# Fitting a nanobody to a surface of hydrophobic patches and acids

Exposed aromatic and aliphatic side chains sit among carboxylates at this site, so a binder has to cover greasy surface without stranding charges away from water. The target was a DUF1801 domain-containing protein from Bacteroidota, and the binder was a nanobody. Every structure and outcome described here was computed, and none was measured.

Target sequence: MLNAVDSFYFKQPEPNQSCLLALRDFILQQDTRITESLKWGTPCFSFRNRMFCFLALTKAPQVPYLLLVEGHRIEHPLLEVGTRKRMKSLTIDPTQDLPFAPIQDILDATLHLYQSGQIKSK

Starting nanobody: QWQLVESGGGLVQAGGSLRLSCTASGFTGRIILMGWYRQTAGNEREWVALILSNGNTGYADSVKGRFTISRDNAKNTVYLQMNSLKPEDTAVYYCTALAISSRSRARKYWGQGTPVTVSS

Numbering runs sequentially along each chain and follows no antibody scheme. Each round made substitutions in the template, the best nanobody up to that point.

## CDR1, CDR3 and the target's aspartates

Round 1 put lysine in place of Arg30 in CDR1, which was computed to be unfavorable. Lysine kept the salt bridge to the target's Asp25 but lost arginine's packing against that residue and Gln29. Charge alone apparently could not replace the broad guanidinium group.

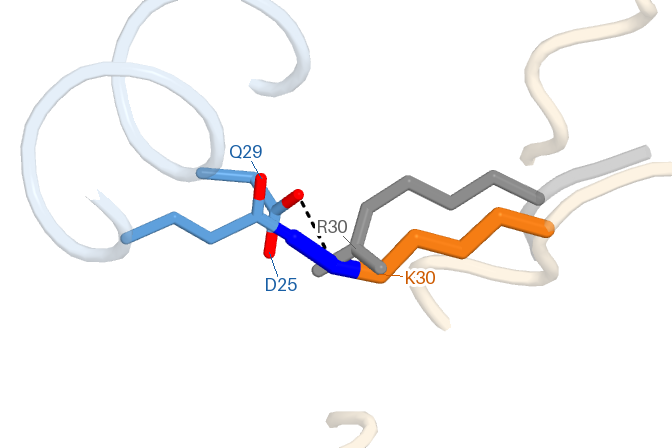
Lysine (orange) in place of Arg30 (gray), with the target's Asp25 and Gln29 in blue. Only one of the repeated predictions is pictured each time, with dashes for its possible hydrogen bonds; the description keeps to bonds found in a majority of the models.

Round 2 tried glutamate in place of Arg105 in CDR3, and the predicted effect was negative. Arginine had hydrogen-bonded to the backbone of the target's Thr95, lain against Gln96 and paired with Asp97. Glutamate brought a like charge near that aspartate, a likely source of repulsion. The binder's Arg107 took over the salt bridge, but its Ser104 lost a backbone hydrogen bond to the target's Leu98.

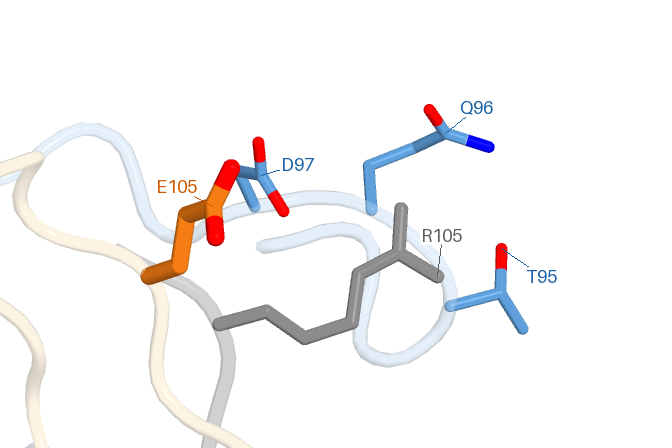
Glutamate in place of Arg105, beside the target's Thr95, Gln96 and Asp97.

In round 3, valine in place of Ile32 was predicted to impair binding. The shorter side chain still met the target's Ala22 and Asp25 but no longer reached Leu21. The binder's Leu33 moved from the target's Phe10 to Leu21, perhaps filling one gap by opening another.

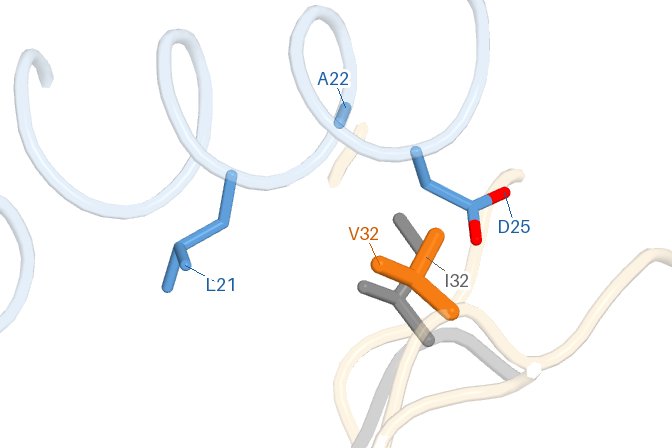
Valine in place of Ile32, with the target's Leu21, Ala22 and Asp25.

Round 4 placed asparagine in place of Arg103, which was predicted to be tolerated, and the template stayed unchanged. Both residues only grazed the target's Asp97. The binder's Ser104 backbone bond and Arg105 salt bridge disappeared without evident cost, suggesting that round 2 had suffered from more than the loss of those bonds.

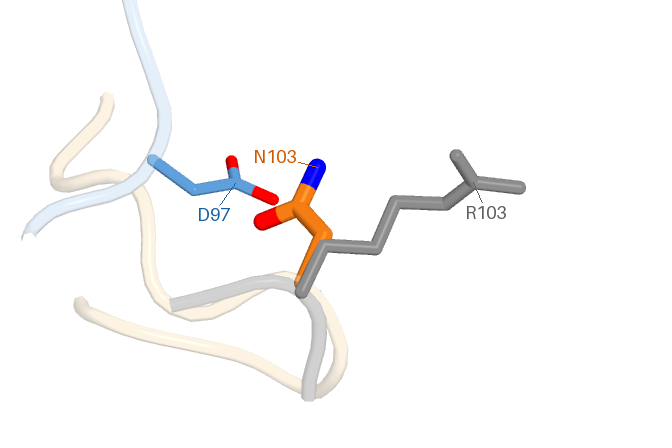
Asparagine in place of Arg103, near the target's Asp97.

Round 5, with tyrosine in place of the binder's Leu98, was predicted to be severely damaging. Leucine had rested on the target's helix at Ser18 and Leu21. The variant could not be placed reliably on the target, possibly because a large, rigid ring did not fit there.

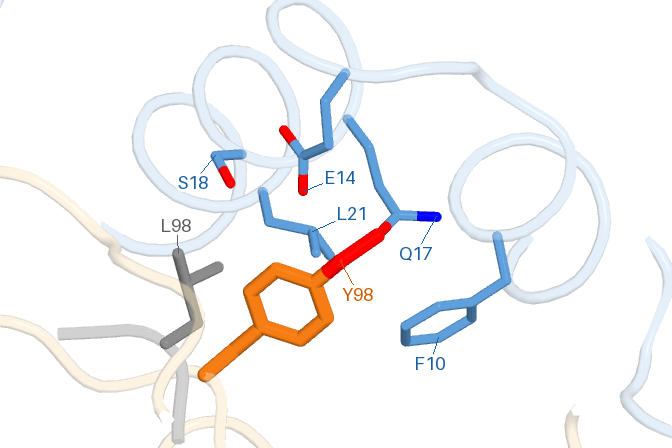
Tyrosine in place of the binder's Leu98, among the target's Phe10, Glu14, Gln17, Ser18 and Leu21.

Round 6 combined leucine in place of Ile32, asparagine in place of Ala99 and arginine in place of Lys108. The result was expected to be a much stronger binder and became the template. Arginine retained lysine's salt bridge to the target's Glu14 and hydrogen bond to Gln17, while adding packing on Glu14 and a hydrogen bond to Ser18. A guanidinium group is well suited to serving several partners at once.

The binder's Leu32 touched only the target's Asp25, and Asn99 made no lasting contact. Elsewhere, the binder's Trp47, Asn56 and Arg107 gained contacts with the target's Phe10, Asp6 and Asp97, respectively, while its Arg30, Leu33 and Ser104 gave up some of theirs. Arg108 offered a plausible explanation, but no substitution was tested alone.

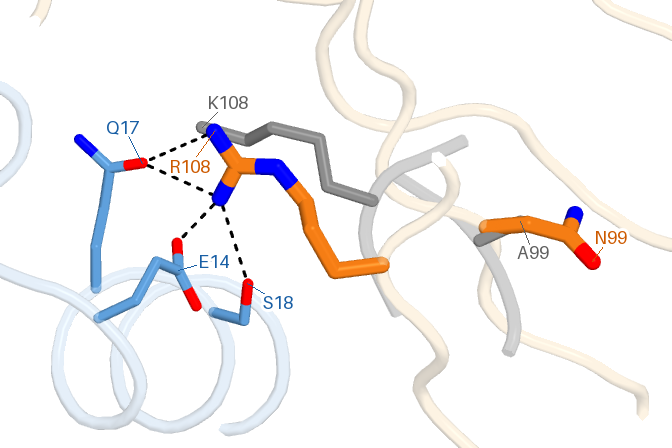
Arginine in place of Lys108 and asparagine in place of Ala99, with the target's Glu14, Gln17 and Ser18.

## CDR2 beside the target's Asp6 and Phe10

Round 7 paired methionine in place of Leu52 with glutamine in place of Arg108, and was computed to be highly unfavorable. Leucine had packed against the target's Asp6 and Phe10, and neutral glutamine could not reproduce arginine's salt bridge to Glu14. Either change could have mattered, but no trustworthy complex emerged to distinguish them.

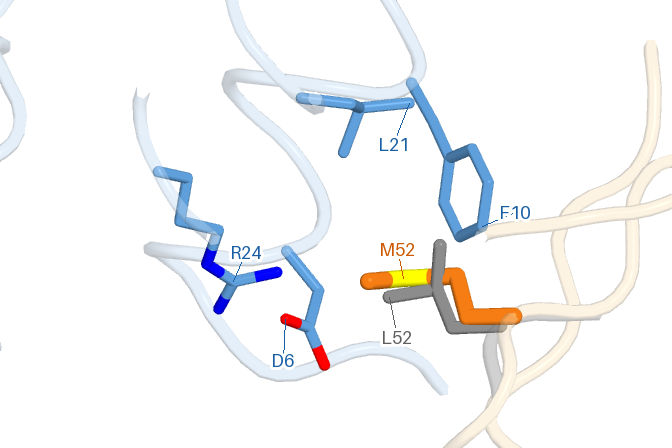
Methionine in place of Leu52, with the target's Asp6, Phe10, Leu21 and Arg24.

With glycine in place of Asn56, the design of round 8 was expected to be a much weaker binder. Asparagine had hydrogen-bonded to the target's Asp6 and packed against it, whereas glycine hardly reached Asp6 or Phe10. The binder's Arg107 and Arg108 also lost contacts. The missing hydrogen bond and a more flexible loop were both plausible causes.

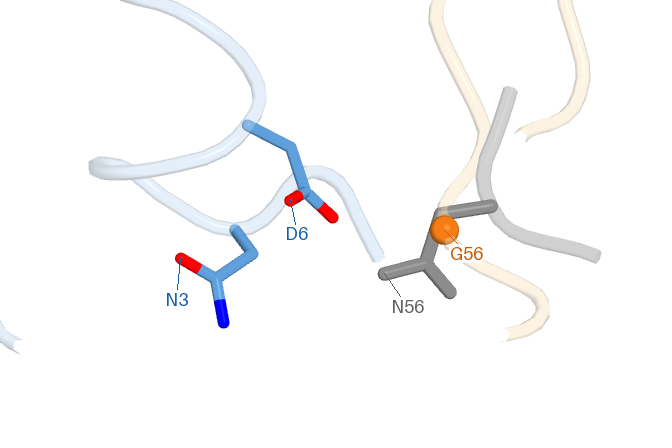
Glycine in place of Asn56, near the target's Asn3 and Asp6.

Round 9 introduced serine in place of Thr57, which was predicted to improve binding and was carried forward. Both residues merely brushed the target's Leu2 and Phe10, so local contacts did not explain the gain. The effect may have been indirect, since the binder's Leu32 and Leu33 now reached the target's Leu21, and Leu33 also regained Phe10.

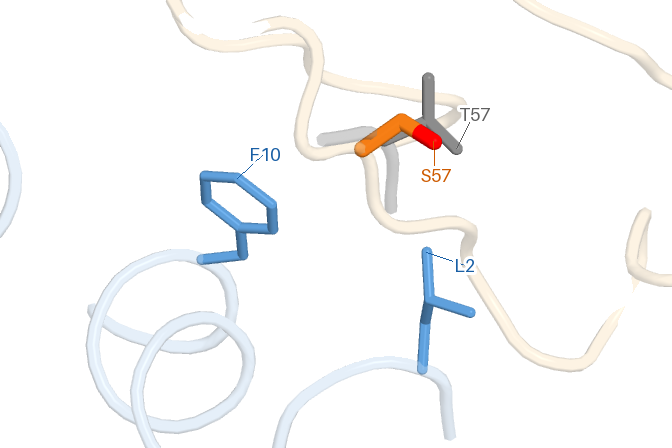
Serine in place of Thr57, near the target's Leu2 and Phe10.

## The hydrophobic patches and their polar borders

Round 10 brought tyrosine in place of Arg30 and isoleucine in place of Ser104. The predicted effect was positive, and both entered the template. Tyrosine exchanged the salt bridge for hydrogen bonds to the target's Asp25 and Gln29, along with packing on Asp25. Serine had touched only the target's Phe100, but isoleucine also reached its Phe26 and Leu98, a good chemical match for a nonpolar side chain. The binder's Arg103 settled against that same Phe100. The two substitutions' contributions could not be separated.

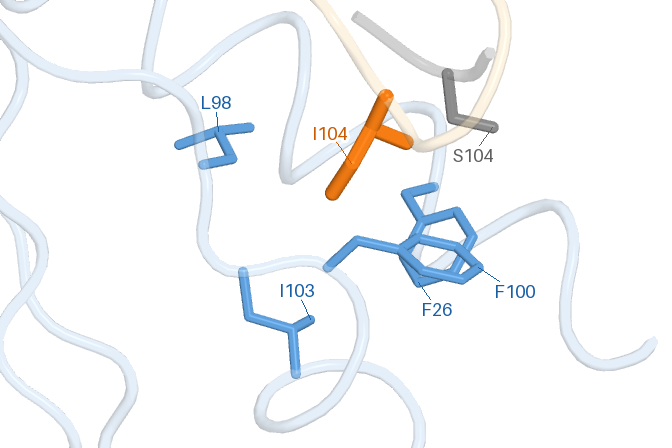
Isoleucine in place of Ser104, with the target's Phe26, Leu98, Phe100 and Ile103.

Round 11 tried tryptophan in place of Leu33, methionine in place of Ile100 and leucine in place of Arg103, a set predicted to impair binding severely. The old residues had covered the target's Phe10 and Leu21, its Ala22, and its Phe100, respectively. The variant had no dependable binding geometry. Crowding by the bulky indole was one possibility, though either companion could have contributed.

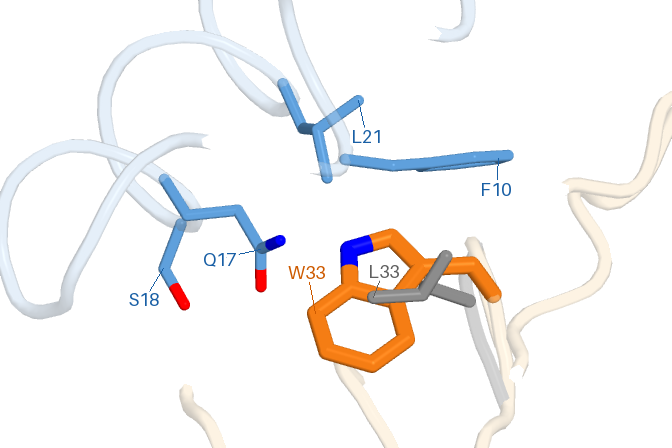
Tryptophan in place of Leu33, overlaid on the template's pose beside the target's Phe10, Gln17, Ser18 and Leu21.

In round 12, glutamine in place of Leu50 and tyrosine in place of Ile104 were together computed to be unfavorable. Glutamine stayed against the target's Phe10 and added a hydrogen bond to Gln17. Tyrosine bonded to the target's Gln29 and kept Phe26 and Phe100, but left its Leu98. The binder's Arg105 regained its salt bridge, while Leu33, Arg103 and Arg108 lost packing. New polar bonds may not have repaid the lost packing and the cost of removing water from polar groups.

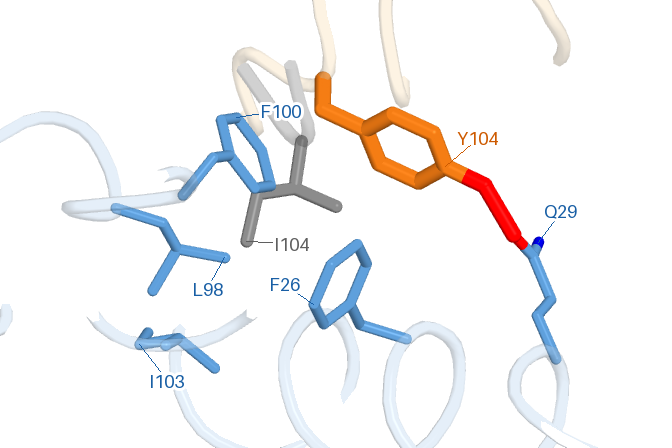
Tyrosine in place of Ile104, with the target's Phe26, Gln29, Leu98 and Phe100.

Round 13 put glutamate in place of the binder's Leu98, and the predicted effect was strongly negative. Contact with the target's Ser18 survived, but contact with Leu21 did not. Holding a carboxylate against nonpolar surface was probably costly. Together with round 5, this suggested a position sensitive to both shape and polarity.

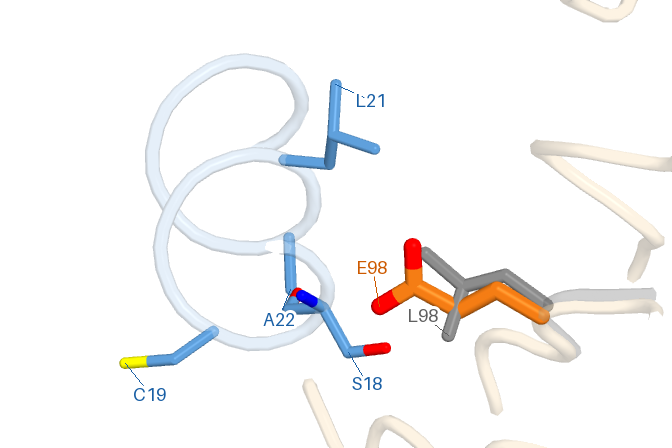
Glutamate in place of the binder's Leu98, with the target's Ser18, Cys19, Leu21 and Ala22.

Round 14 joined arginine in place of Leu50 with tyrosine in place of Asn56, which was predicted to be very damaging. The template had used these positions to cover the target's Phe10 and hydrogen-bond to Asp6. No convincing arrangement was found for the variant, so buried charge and excess bulk remained conjectures.

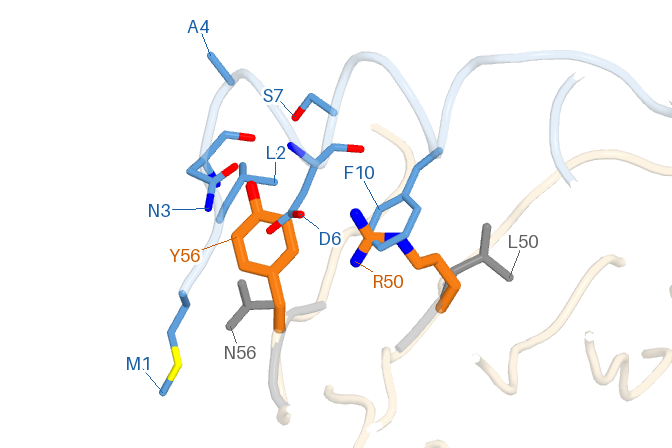
Arginine in place of Leu50 and tyrosine in place of Asn56, overlaid on the template's pose near the target's Leu2, Asn3, Asp6 and Phe10.

In round 15, phenylalanine in place of Arg103 was computed to be neutral and was not adopted. Both side chains lay against the target's Phe100, suggesting that this contact did not depend on charge.

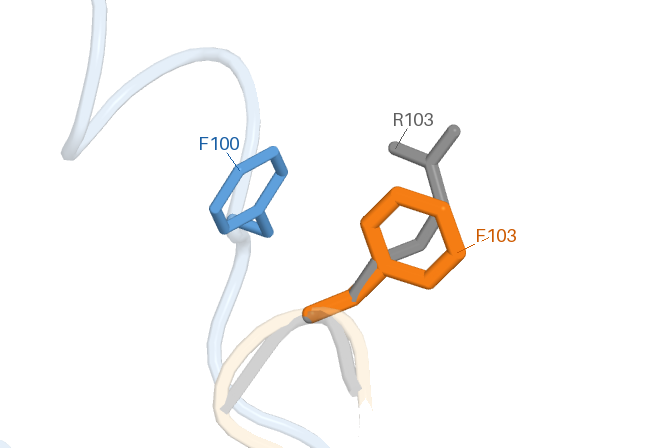
Phenylalanine in place of Arg103, beside the target's Phe100.

## The acidic rim

Round 16 combined arginine in place of Tyr30, arginine in place of Asn56 and glutamate in place of Arg107, giving what was expected to be a far weaker binder. The binder's Arg30 paired with the target's Asp25 but gave up tyrosine's packing and its bond to Gln29. Its Arg56 touched the target's Met1 and paired with Asp6, yet also approached the target's positively charged Arg24. Its Glu107 lost the salt bridge to the target's Asp97. Repulsion and lost contacts may have outweighed the new ion pairs, though no single cause was isolated.

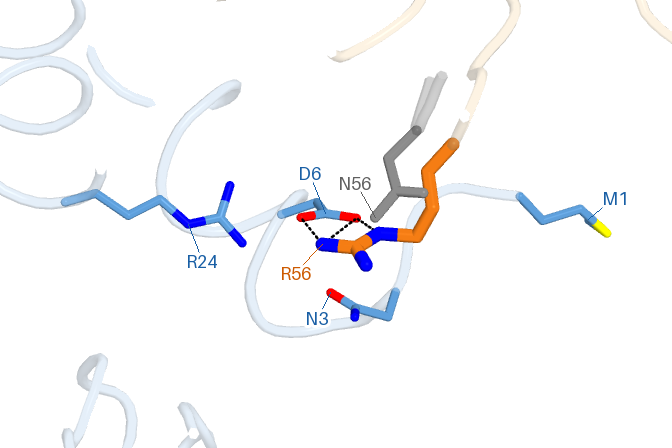
Arginine in place of Asn56, with the target's Met1, Asn3, Asp6 and Arg24.

Round 17 tested serine in place of Asn56, which was predicted to be tolerated without displacing the template. Serine preserved the hydrogen bond to the target's Asp6. The contrast with glycine suggested that a small side chain sufficed if it could supply this bond.

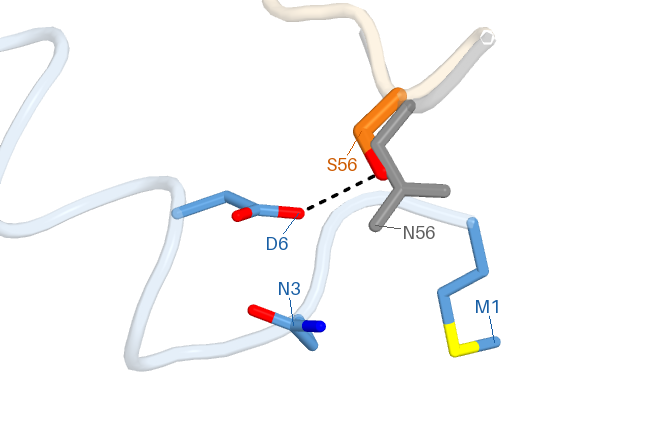
Serine in place of Asn56, with the target's Met1, Asn3 and Asp6.

## The whole interface

The best design came from round 10 and was expected to be a much stronger binder than the starting nanobody. It carried the new residues Tyr30, Leu32, Ser57, Asn99, Ile104 and Arg108.

Final sequence: QWQLVESGGGLVQAGGSLRLSCTASGFTGYILLMGWYRQTAGNEREWVALILSNGNSGYADSVKGRFTISRDNAKNTVYLQMNSLKPEDTAVYYCTALNISSRIRARRYWGQGTPVTVSS

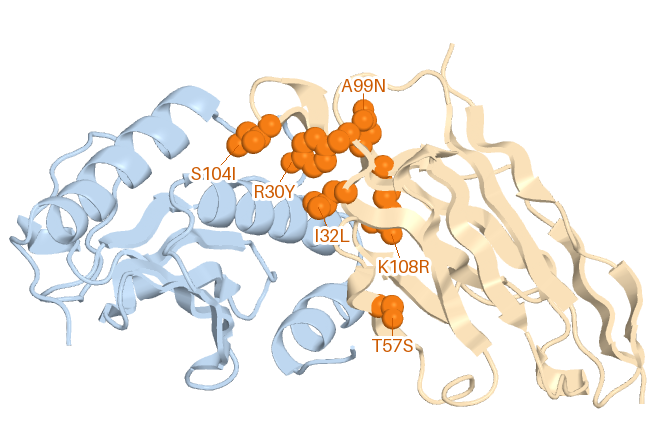
The final complex, with the target in pale blue, the binder in pale orange and side chains that differ from the start as orange spheres.

The predictions favored a hydrophobic center built largely from aliphatic side chains. The binder's Leu33, Trp47, Leu50 and Leu52 covered the target's Phe10, while its Leu32, Leu33, Leu98 and Ile100 lay along the target's Leu21 and Ala22. The binder's Ile104 met the patch formed by the target's Phe26, Leu98 and Phe100.

Around that center, the favored designs matched the target's acids with specific partners: a small hydrogen-bond donor at binder position 56 for Asp6, tyrosine at 30 for Asp25, and arginines at 107 and 108 for Asp97 and Glu14. Binder position 103 accepted varied chemistry. The predictions argued against tyrosine or glutamate at binder position 98, glycine at 56, shortening at 32, lysine at 30 and negative charge beside the target's Asp97. Combinations that added bulk or polarity around the target's Phe10 were also disfavored.